Mutating an antibody Fv against a DUF211 domain

A lysine on a helix of the target, a DUF211 domain-containing protein from the TACK group, marked the binding site. The same helix carried two glutamates, and a neighbouring strand offered hydrophobic side chains and accessible backbone.

Target sequence: MSETRESVLITRLVLDVLKPHQPDIVEFSKRLAGVKGVRRVDSSVLEMDAETETVKLIIDGNDLDVEVIGETIKALGGAIHSVDATVVEKIERKR

Starting Fv: VH: EVQLVESGGGLVQPGGSLRLSCAASGFTIGSKGMSWVRQAPGKGPEWVANILRAGGITHYVDSVKGRFTISRDNAKNSLYLQMNSLRAEDTAVYYCARISWFNSAFDYWGQGTLVTVSS VL: DIQMTQSPSSLSASVGDRVTVTCRASEFISYNLNWYQQKPGKAPKVLIYAASRLQSGVPSRFSGSGSGTDFTLTISSLQPEDFATYYCQQTQGDTYTFGQGTKLEIK

This is the structural model for those sequences.
């Protein structure tokens, strides 16, 4: 008797991120979009200071890996201030 | 509950080797960034090495590069530190720690294992 | 390696005092700085992340400020449980170095 396994996947992550002015938001977002499982990165500057920018990131995808996303943001000089929202979906995996 | 338990410490002569182990429970060790941190008697913590979630990328403090190797075995849910060419200044309590994905803080630590390097 | 220098190395204070501890990085680290509290026989516990963000469960009397290379931890009204050693930690780039610590003692 085989059992169907259910998986719970993150499909959207909304982050408040503080970044230095470089890399710019375009390069920053392109690097994030390159992470496995990321389909779409929607980024917006919320506040601009002399040395930094506050950015809202909406990341959509399939089975988002928050560990890799966090490591990528850090490698780009960013610091996550908060996780503002997430979407998690249950799927059934046949095997 | 997340737990980390270090083992493998002991007394070793300069130039010797030790392999430290850290058994994880309450999470899958391959799903997280992990770190080794040491604290010499009467001193503050000193970061030693990281192994990242992404591609298993590793980084080391300059004083241990070429001598220490961080690794993990997902089947055993364990983190390791191979320490070669040990020196007196490597004497410390060694902790394994888990790296928080969003703030890079070390959010869980083990109890530590003592490594003493003396002749 | 990025070096982190804390000041002072120790200080004495009374319950109710406002205290400040500083941390200086040897190179630019943006906001990639955490503050920890360590009590004897215990592992360090994170208080502040991203230079100024309060960790969940940490009392609001703790605050952090600064960016770039100069950072400050402030305790606005010292409580008996706050006597401990405080460490800053940079998380910029590839390394995660700690400061040498500031020991806060009861006067």
């Amino acid at each position: 008797m085989s059992e169907t396994r259910e998986s719970v996947l993150i499909t959207r992550l909304v982050l408040d991120v503080l970044k230095p002015h470089q890399p710019d938001i375009v390069e920053f977002s392109k690097r994030l979009a390159g992470v496995k499982g990321v389909r779409r990165v929607d980024s917006s500057v919320l506040e601009m200071d002399a040395e930094t920018e506050t950015v809202k990131l909406i990341i959509d995808g399939n089975d988002l890996d928050v560990e890799v996303i966090g490591e990528t943001i850090k490698a780009l000089g960013g610091a996550i201030h908060s996780v503002d929202a997430t979407v998690v979906e249950k799927i059934e995996r046949k095997r | 509950e997340v737990q980390l338990v270090e083992s493998g410490g002991g007394l070793v002569q300069p130039g010797g080797s030790l392999r430290l182990s850290c058994a994880a429970s309450g999470f899958t060790i391959g799903s997280k960034g992990m770190s080794w941190v040491r604290q010499a008697p009467g001193k503050g913590p000193e970061w030693v090495a990281n192994i990242l979630r992404a591609g298993g990328i590793t980084h080391y403090v300059d004083s241990v590069k070429g001598r220490f190797t961080i690794s993990r075995d997902n089947a055993k849910n364990s983190l390791y530190l191979q320490m070669n060419s040990l020196r007196a200044e490597d004497t410390a309590v060694y902790y394994c720690a888990r790296i928080s994905w969003f703030n890079s803080a070390f959010d869980y630590w083990g109890q530590g294992t003592l490594v003493t390097v003396s002749s | 390696d990025i070096q982190m220098t804390q000041s002072p190395s120790s200080l004495s204070a009374s319950v109710g005092d406002r205290v400040t501890v500083t941390c200086r990085a040897s190179e630019f680290i943006s906001y990639n700085l955490n503050w920890y509290q360590q009590k004897p026989g215990k592992a360090p516990k994170v208080l502040i992340y991203a230079a100024s963000r309060l960790q969940s469960g940490v009392p609001s009397r703790f605050s952090g400020s600064g960016s770039g290379t100069d950072f400050t931890l402030t305790i606005s009204s010292l409580q008996p449980e706050d006597f401990a050693t405080y460490y800053c930690q940079q998380t910029q780039g590839d390394t995660y170095t700690f400061g040498q610590g500031t020991k806060l003692e009861i006067k």

Numbering is sequential along each chain and follows no antibody scheme. All structures and binding outcomes described here were computed, and none was measured.

In the starting model, target Lys74 met CDR-L3, hydrogen bonding to the backbone of light-chain Thr91 and Gly93 and lying against light-chain Tyr96. Heavy-chain Lys32 and Arg53 formed salt bridges with target Asp65 or Glu67, the lysine taking the glutamate, while the CDR-H2 backbone bonded to target Glu71. Heavy-chain Trp101 and Phe102 covered the surface around target Ile80.

Step 1. Light-chain Y31H/T91F improved predicted binding and became the running best. In CDR-L1, His31 kept the tyrosine's contacts with target Leu18 and Thr52. In CDR-L3, Thr91 had made a backbone hydrogen bond to target Lys74, whereas Phe91 packed against both Lys74 and Ala79. An aromatic ring can cover the hydrocarbon stem of a lysine, which may have helped, although neither mutation was tested alone.

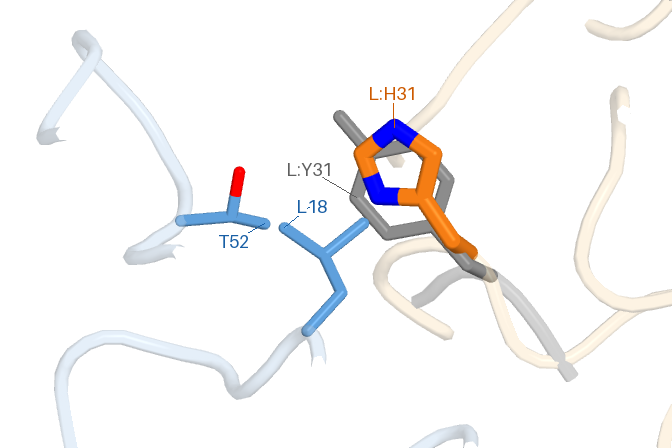
Light-chain Y31H beside target Leu18 and Thr52, with the old side chain gray, the new one orange and target residues blue. Throughout, dashed lines are the polar contacts of just the one model drawn; a bond that most other predictions lack is treated as absent in the text.

Step 2. With light-chain A50M/Y96W, predicted binding was greatly reduced, and the pair was discarded. Ala50 in CDR-L2 had only grazed target Ala79, Ile80 and His81, while Tyr96 had rested on target Lys74. The variant could not be placed reliably, so its contacts were unknown. Both replacements were larger, making crowding a possible cause.

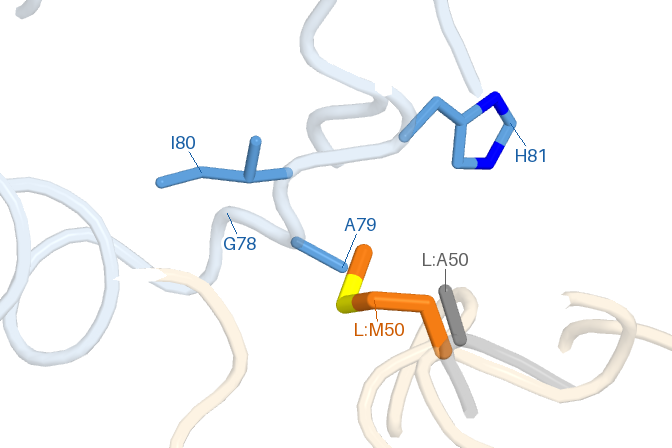
Light-chain A50M, laid onto the earlier design's pose, near target Gly78, Ala79, Ile80 and His81.

Step 3. Light-chain H31K/Y96R was predicted to impair binding severely and was not kept. Lys31 still touched target Leu18 but lost Thr52. Arg96 put a positive charge close to target Lys74, where the tyrosine had packed. Repulsion was a likely contributor, though its cost could not be separated from that of the lost contact.

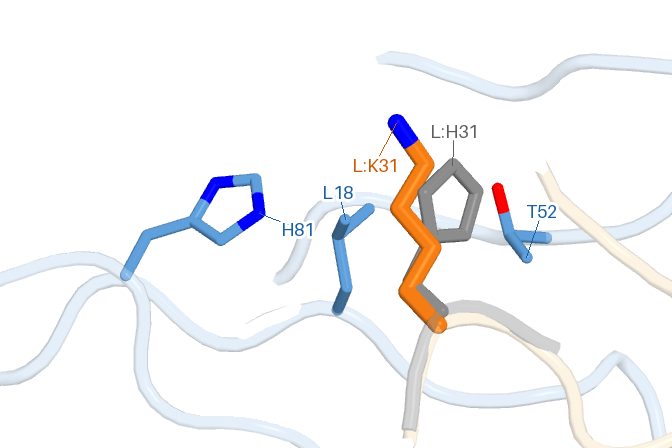
Light-chain H31K with target Leu18, Thr52 and His81.

Step 4. Heavy-chain F102W/S104D sharply reduced predicted binding, leaving the running best in place. In CDR-H3, Phe102 had lain along the target strand from Ile80 to Val83, and Ser104 had touched target Lys74. An aspartate might have been expected to pair with that lysine, but no dependable model of the complex emerged. Either the bulkier ring or a poorly accommodated charge could have been responsible.

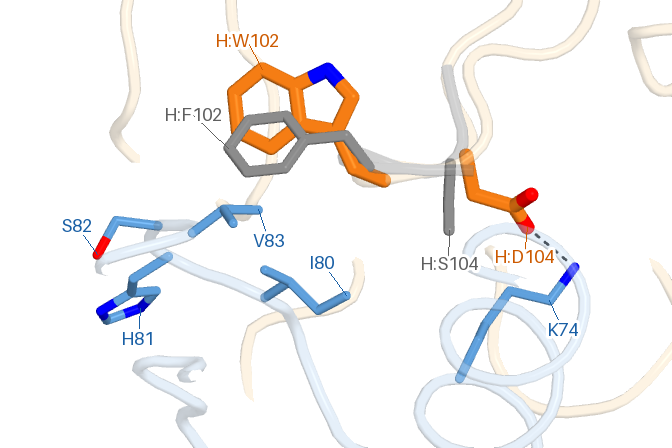
Heavy-chain F102W/S104D with target Lys74 and Ile80 through Val83.

Step 5. Heavy-chain F102M with light-chain F91W reduced predicted binding, and both were dropped. Light-chain Trp91 preserved the packing against target Lys74 and Ala79. Heavy-chain Met102 kept target Ile80 but gave up His81, Ser82 and Val83. This suggested that a flexible chain covered the strand less well than a flat ring, without excluding a cost from the tryptophan.

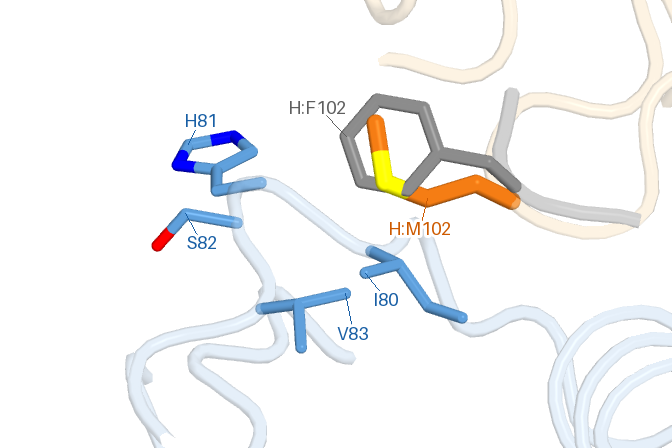
Heavy-chain F102M beside target Ile80, His81, Ser82 and Val83.

Step 6. Combining heavy-chain W101Y and light-chain Y49M greatly reduced predicted binding, so neither was retained. Trp101 in CDR-H3 had bridged Val66 and Glu67 on the target helix and Ile80 and Val83 on the strand. Light-chain Tyr49, a framework residue, had packed against target His81 and hydrogen bonded to its backbone. The variant's placement was uncertain, but tyrosine spans less surface than tryptophan, and methionine has no hydroxyl to make such a bond.

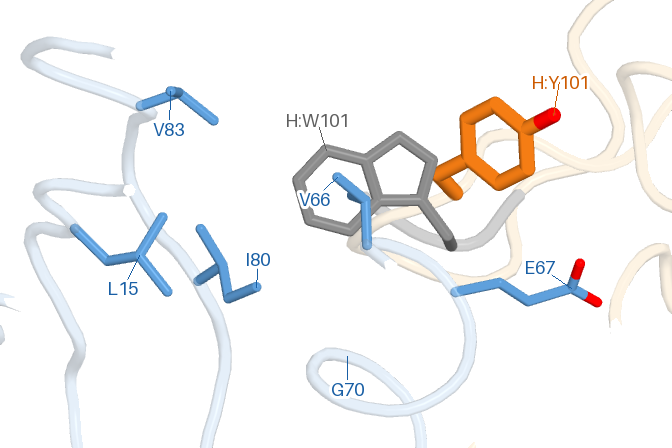
Heavy-chain W101Y among target Leu15, Val66, Glu67, Gly70, Ile80 and Val83.

Step 7. Heavy-chain F102Y was predicted to impair binding and was set aside. The tyrosine still lay against target Ile80, Ser82 and Val83 but no longer reached His81. Because the mutation added only a hydroxyl, the result implied that this spot had little room for it, or no partner to repay its removal from water.

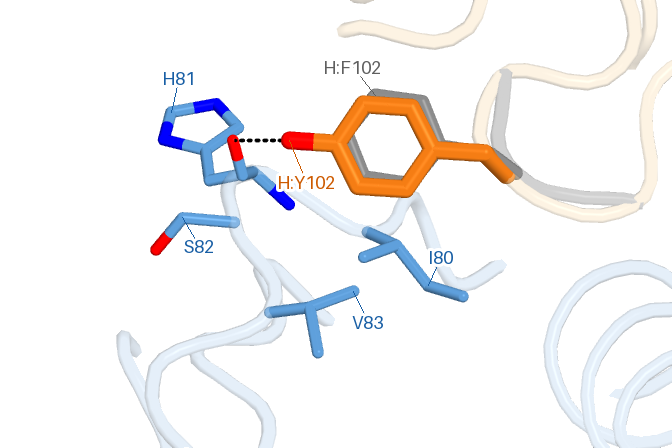
Heavy-chain F102Y alongside target Ile80 through Val83.

Step 8. For heavy-chain F102P with light-chain F91Y, predicted binding was strongly reduced, and the running best stood. The calculation did not settle on a trustworthy arrangement. Proline removed the aromatic ring that had covered target Ile80 through Val83 and would also restrict the CDR-H3 backbone. Light-chain Tyr91 added a hydroxyl to the ring that had met target Lys74 and Ala79. Either change could have disturbed the fit.

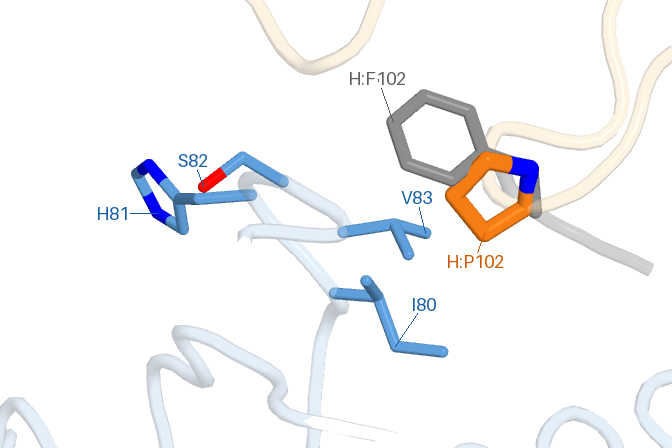
Heavy-chain F102P with target Ile80 through Val83.

Step 9. Heavy-chain W101I with light-chain D94Q reduced predicted binding by a large margin and was rejected. Heavy-chain Ile101 touched only target Glu67 and Gly70, losing the tryptophan's reach to Val66, Ile80 and Val83. Light-chain residue 94 stayed at the fringe of target Lys74. Elsewhere, heavy-chain Arg53 gained contact with target Val68, but heavy-chain Phe102 lost target His81, and light-chain Asn32 lost its hydrogen bond to the target Gly77 backbone. Loss of the bridge between helix and strand seemed the likeliest explanation, although it was not isolated.

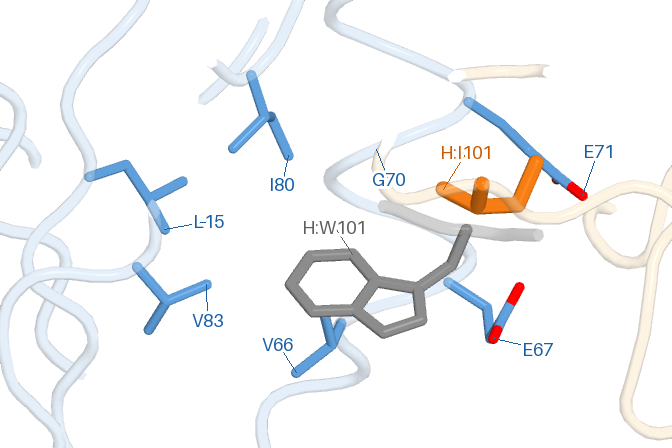
Heavy-chain W101I with target residues including Val66, Glu67, Gly70, Ile80 and Val83.

Step 10. With heavy-chain G33S/R53S, predicted binding was improved, and both mutations entered the running best. In CDR-H1, Gly33 had scarcely met the target, whereas Ser33 hydrogen bonded to target Glu71. In CDR-H2, Ser53 kept the backbone bond to Glu71 and added one from its hydroxyl. The arginine's salt bridge to target Asp65 and packing against Glu67 disappeared, as did the contact of heavy-chain Phe102 with target His81. Surrounding the carboxylate with short donors apparently outweighed these losses.

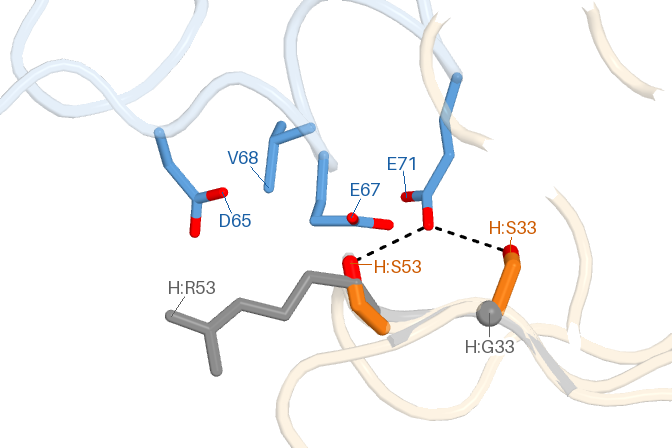
Heavy-chain G33S/R53S with target Asp65, Glu67, Val68 and Glu71.

Step 11. Heavy-chain S53E with light-chain Y49F was predicted to impair binding greatly and was not carried forward. No reliable structure was obtained. The glutamate replaced a hydrogen bond donor to target Glu71 with a like charge, so repulsion was plausible. Light-chain Tyr49 by then only brushed target Ile80 and His81, though losing its hydroxyl may also have mattered.

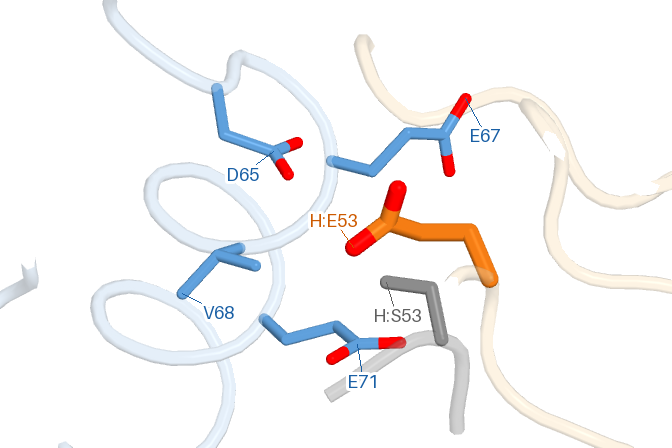
Heavy-chain S53E near target Asp65, Glu67, Val68 and Glu71.

Step 12. Light-chain Q92Y improved predicted binding and joined the running best. Gln92 in CDR-L3 had made only glancing contact with target Lys74 and Gly77, whereas Tyr92 packed against Gly77. Glycine has no side chain, so it lets a ring approach the backbone closely. Light-chain Phe28 also gained contact with target Thr52, and light-chain Asn32 bonded to the backbone of target Gly78, suggesting that the tyrosine helped seat neighbouring CDR-L1.

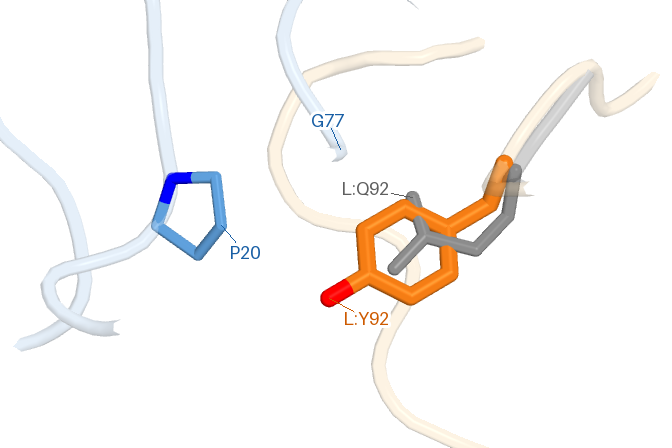
Light-chain Q92Y with target Pro20 and Gly77.

Step 13. After light-chain Y96Q, predicted binding was reduced, so the tyrosine stayed. Glutamine still touched target Lys74, and light-chain Asn32 gained contact with target Ala79. The contacts therefore did not explain the result, although a rigid ring may support a lysine better than a flexible amide does.

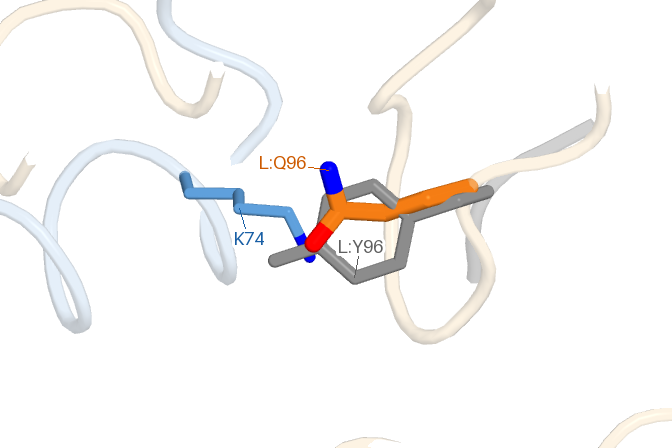
Light-chain Y96Q beside target Lys74.

Step 14. Light-chain Y49K/F91M sharply reduced predicted binding and was discarded. The modelled complex was too uncertain to assign contacts. Met91 removed the ring that had lain against target Lys74 and Ala79, and Lys49 introduced a charge where tyrosine had skimmed target Ile80 and His81. Their separate effects remained unknown.

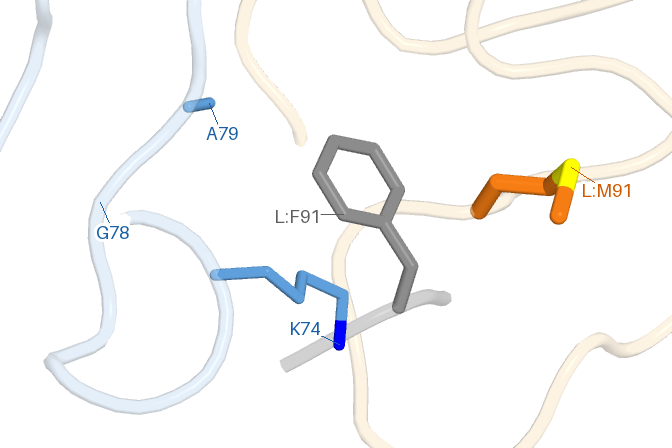
Light-chain F91M with target Lys74, Gly78 and Ala79.

Step 15. Light-chain Y92P was predicted to impair binding severely and was not kept. Proline lost the packing against target Gly77 and hardly reached Lys74. Contacts also vanished between light-chain Phe28 and target Thr52, heavy-chain Ala54 and target Val68, and heavy-chain Ser104 and target Lys74. New ones, from heavy-chain Ser33 and Ser53 to target Glu67 and from light-chain Ser30 to target Pro20, evidently did not compensate. Changes across both chains suggested that the whole Fv had shifted.

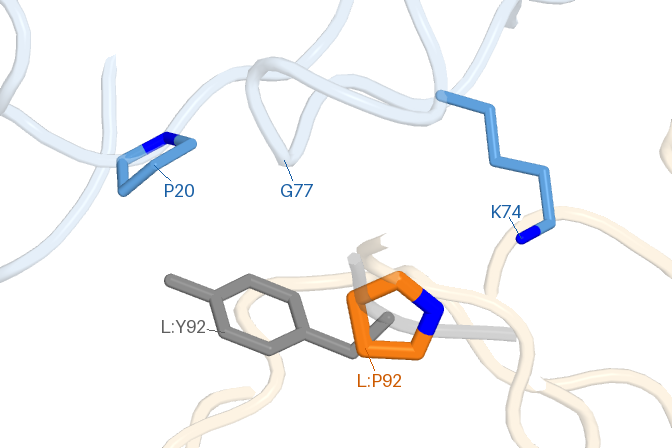
Light-chain Y92P with target Pro20, Lys74 and Gly77.

Step 16. With heavy-chain S104T and light-chain F91W, predicted binding was greatly reduced, and the running best was retained. Both original residues had touched target Lys74, and the variant could not be positioned with confidence. Enlarging two neighbours of the same lysine may have left it too little room.

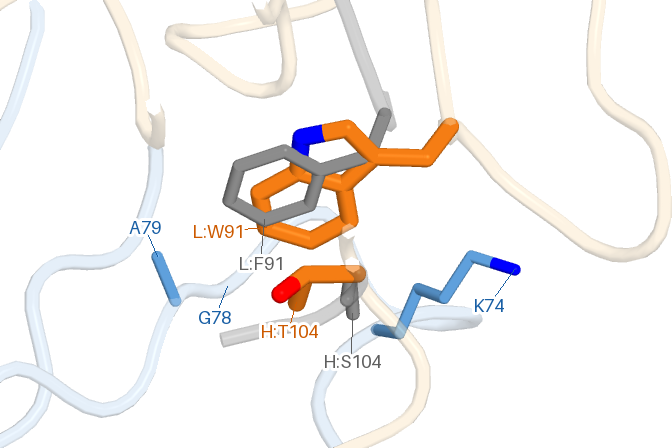
Light-chain F91W and heavy-chain S104T with target Lys74, Gly78 and Ala79.

The best design overall was that of step 12, carrying heavy-chain G33S/R53S and light-chain Y31H/T91F/Q92Y. Its predicted binding was greatly improved over the start, and its interface was modelled with confidence.

Final Fv: VH: EVQLVESGGGLVQPGGSLRLSCAASGFTIGSKSMSWVRQAPGKGPEWVANILSAGGITHYVDSVKGRFTISRDNAKNSLYLQMNSLRAEDTAVYYCARISWFNSAFDYWGQGTLVTVSS VL: DIQMTQSPSSLSASVGDRVTVTCRASEFISHNLNWYQQKPGKAPKVLIYAASRLQSGVPSRFSGSGSGTDFTLTISSLQPEDFATYYCQQFYGDTYTFGQGTKLEIK

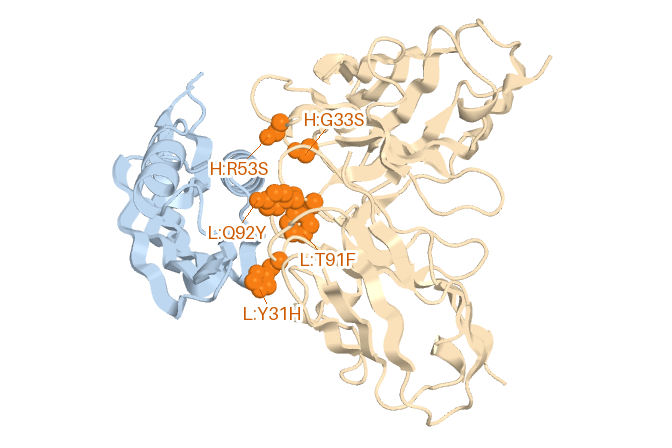
The whole final complex, with the target pale blue, the binder pale orange and side chains that differ from the start as orange spheres.

On the hydrophobic surface around target Ile80 and Val83, the predictions favored heavy-chain Trp101 spanning helix and strand, with heavy-chain Phe102 lying along the strand. Around target Lys74 they favored the rings of light-chain Phe91 and Tyr96, the small heavy-chain Ser104 and a backbone hydrogen bond from light-chain Gly93. Target Glu71 was best served by short, neutral donors, heavy-chain Ser33 and Ser53 together, while heavy-chain Lys32 kept its salt bridge to target Glu67. The target loop at Gly77 suited an aromatic light-chain Tyr92, with light-chain Asn32 bonding to the loop's backbone.

The predictions disfavored variants that put a like charge beside target Lys74 or Glu71, introduced proline at heavy-chain 102 or light-chain 92, or removed or enlarged the central aromatic rings. The evidence was most direct for heavy-chain Phe102 and light-chain Tyr92 and Tyr96, whose positions were mutated singly; the other preferences were inferred from paired mutations or modelled contacts.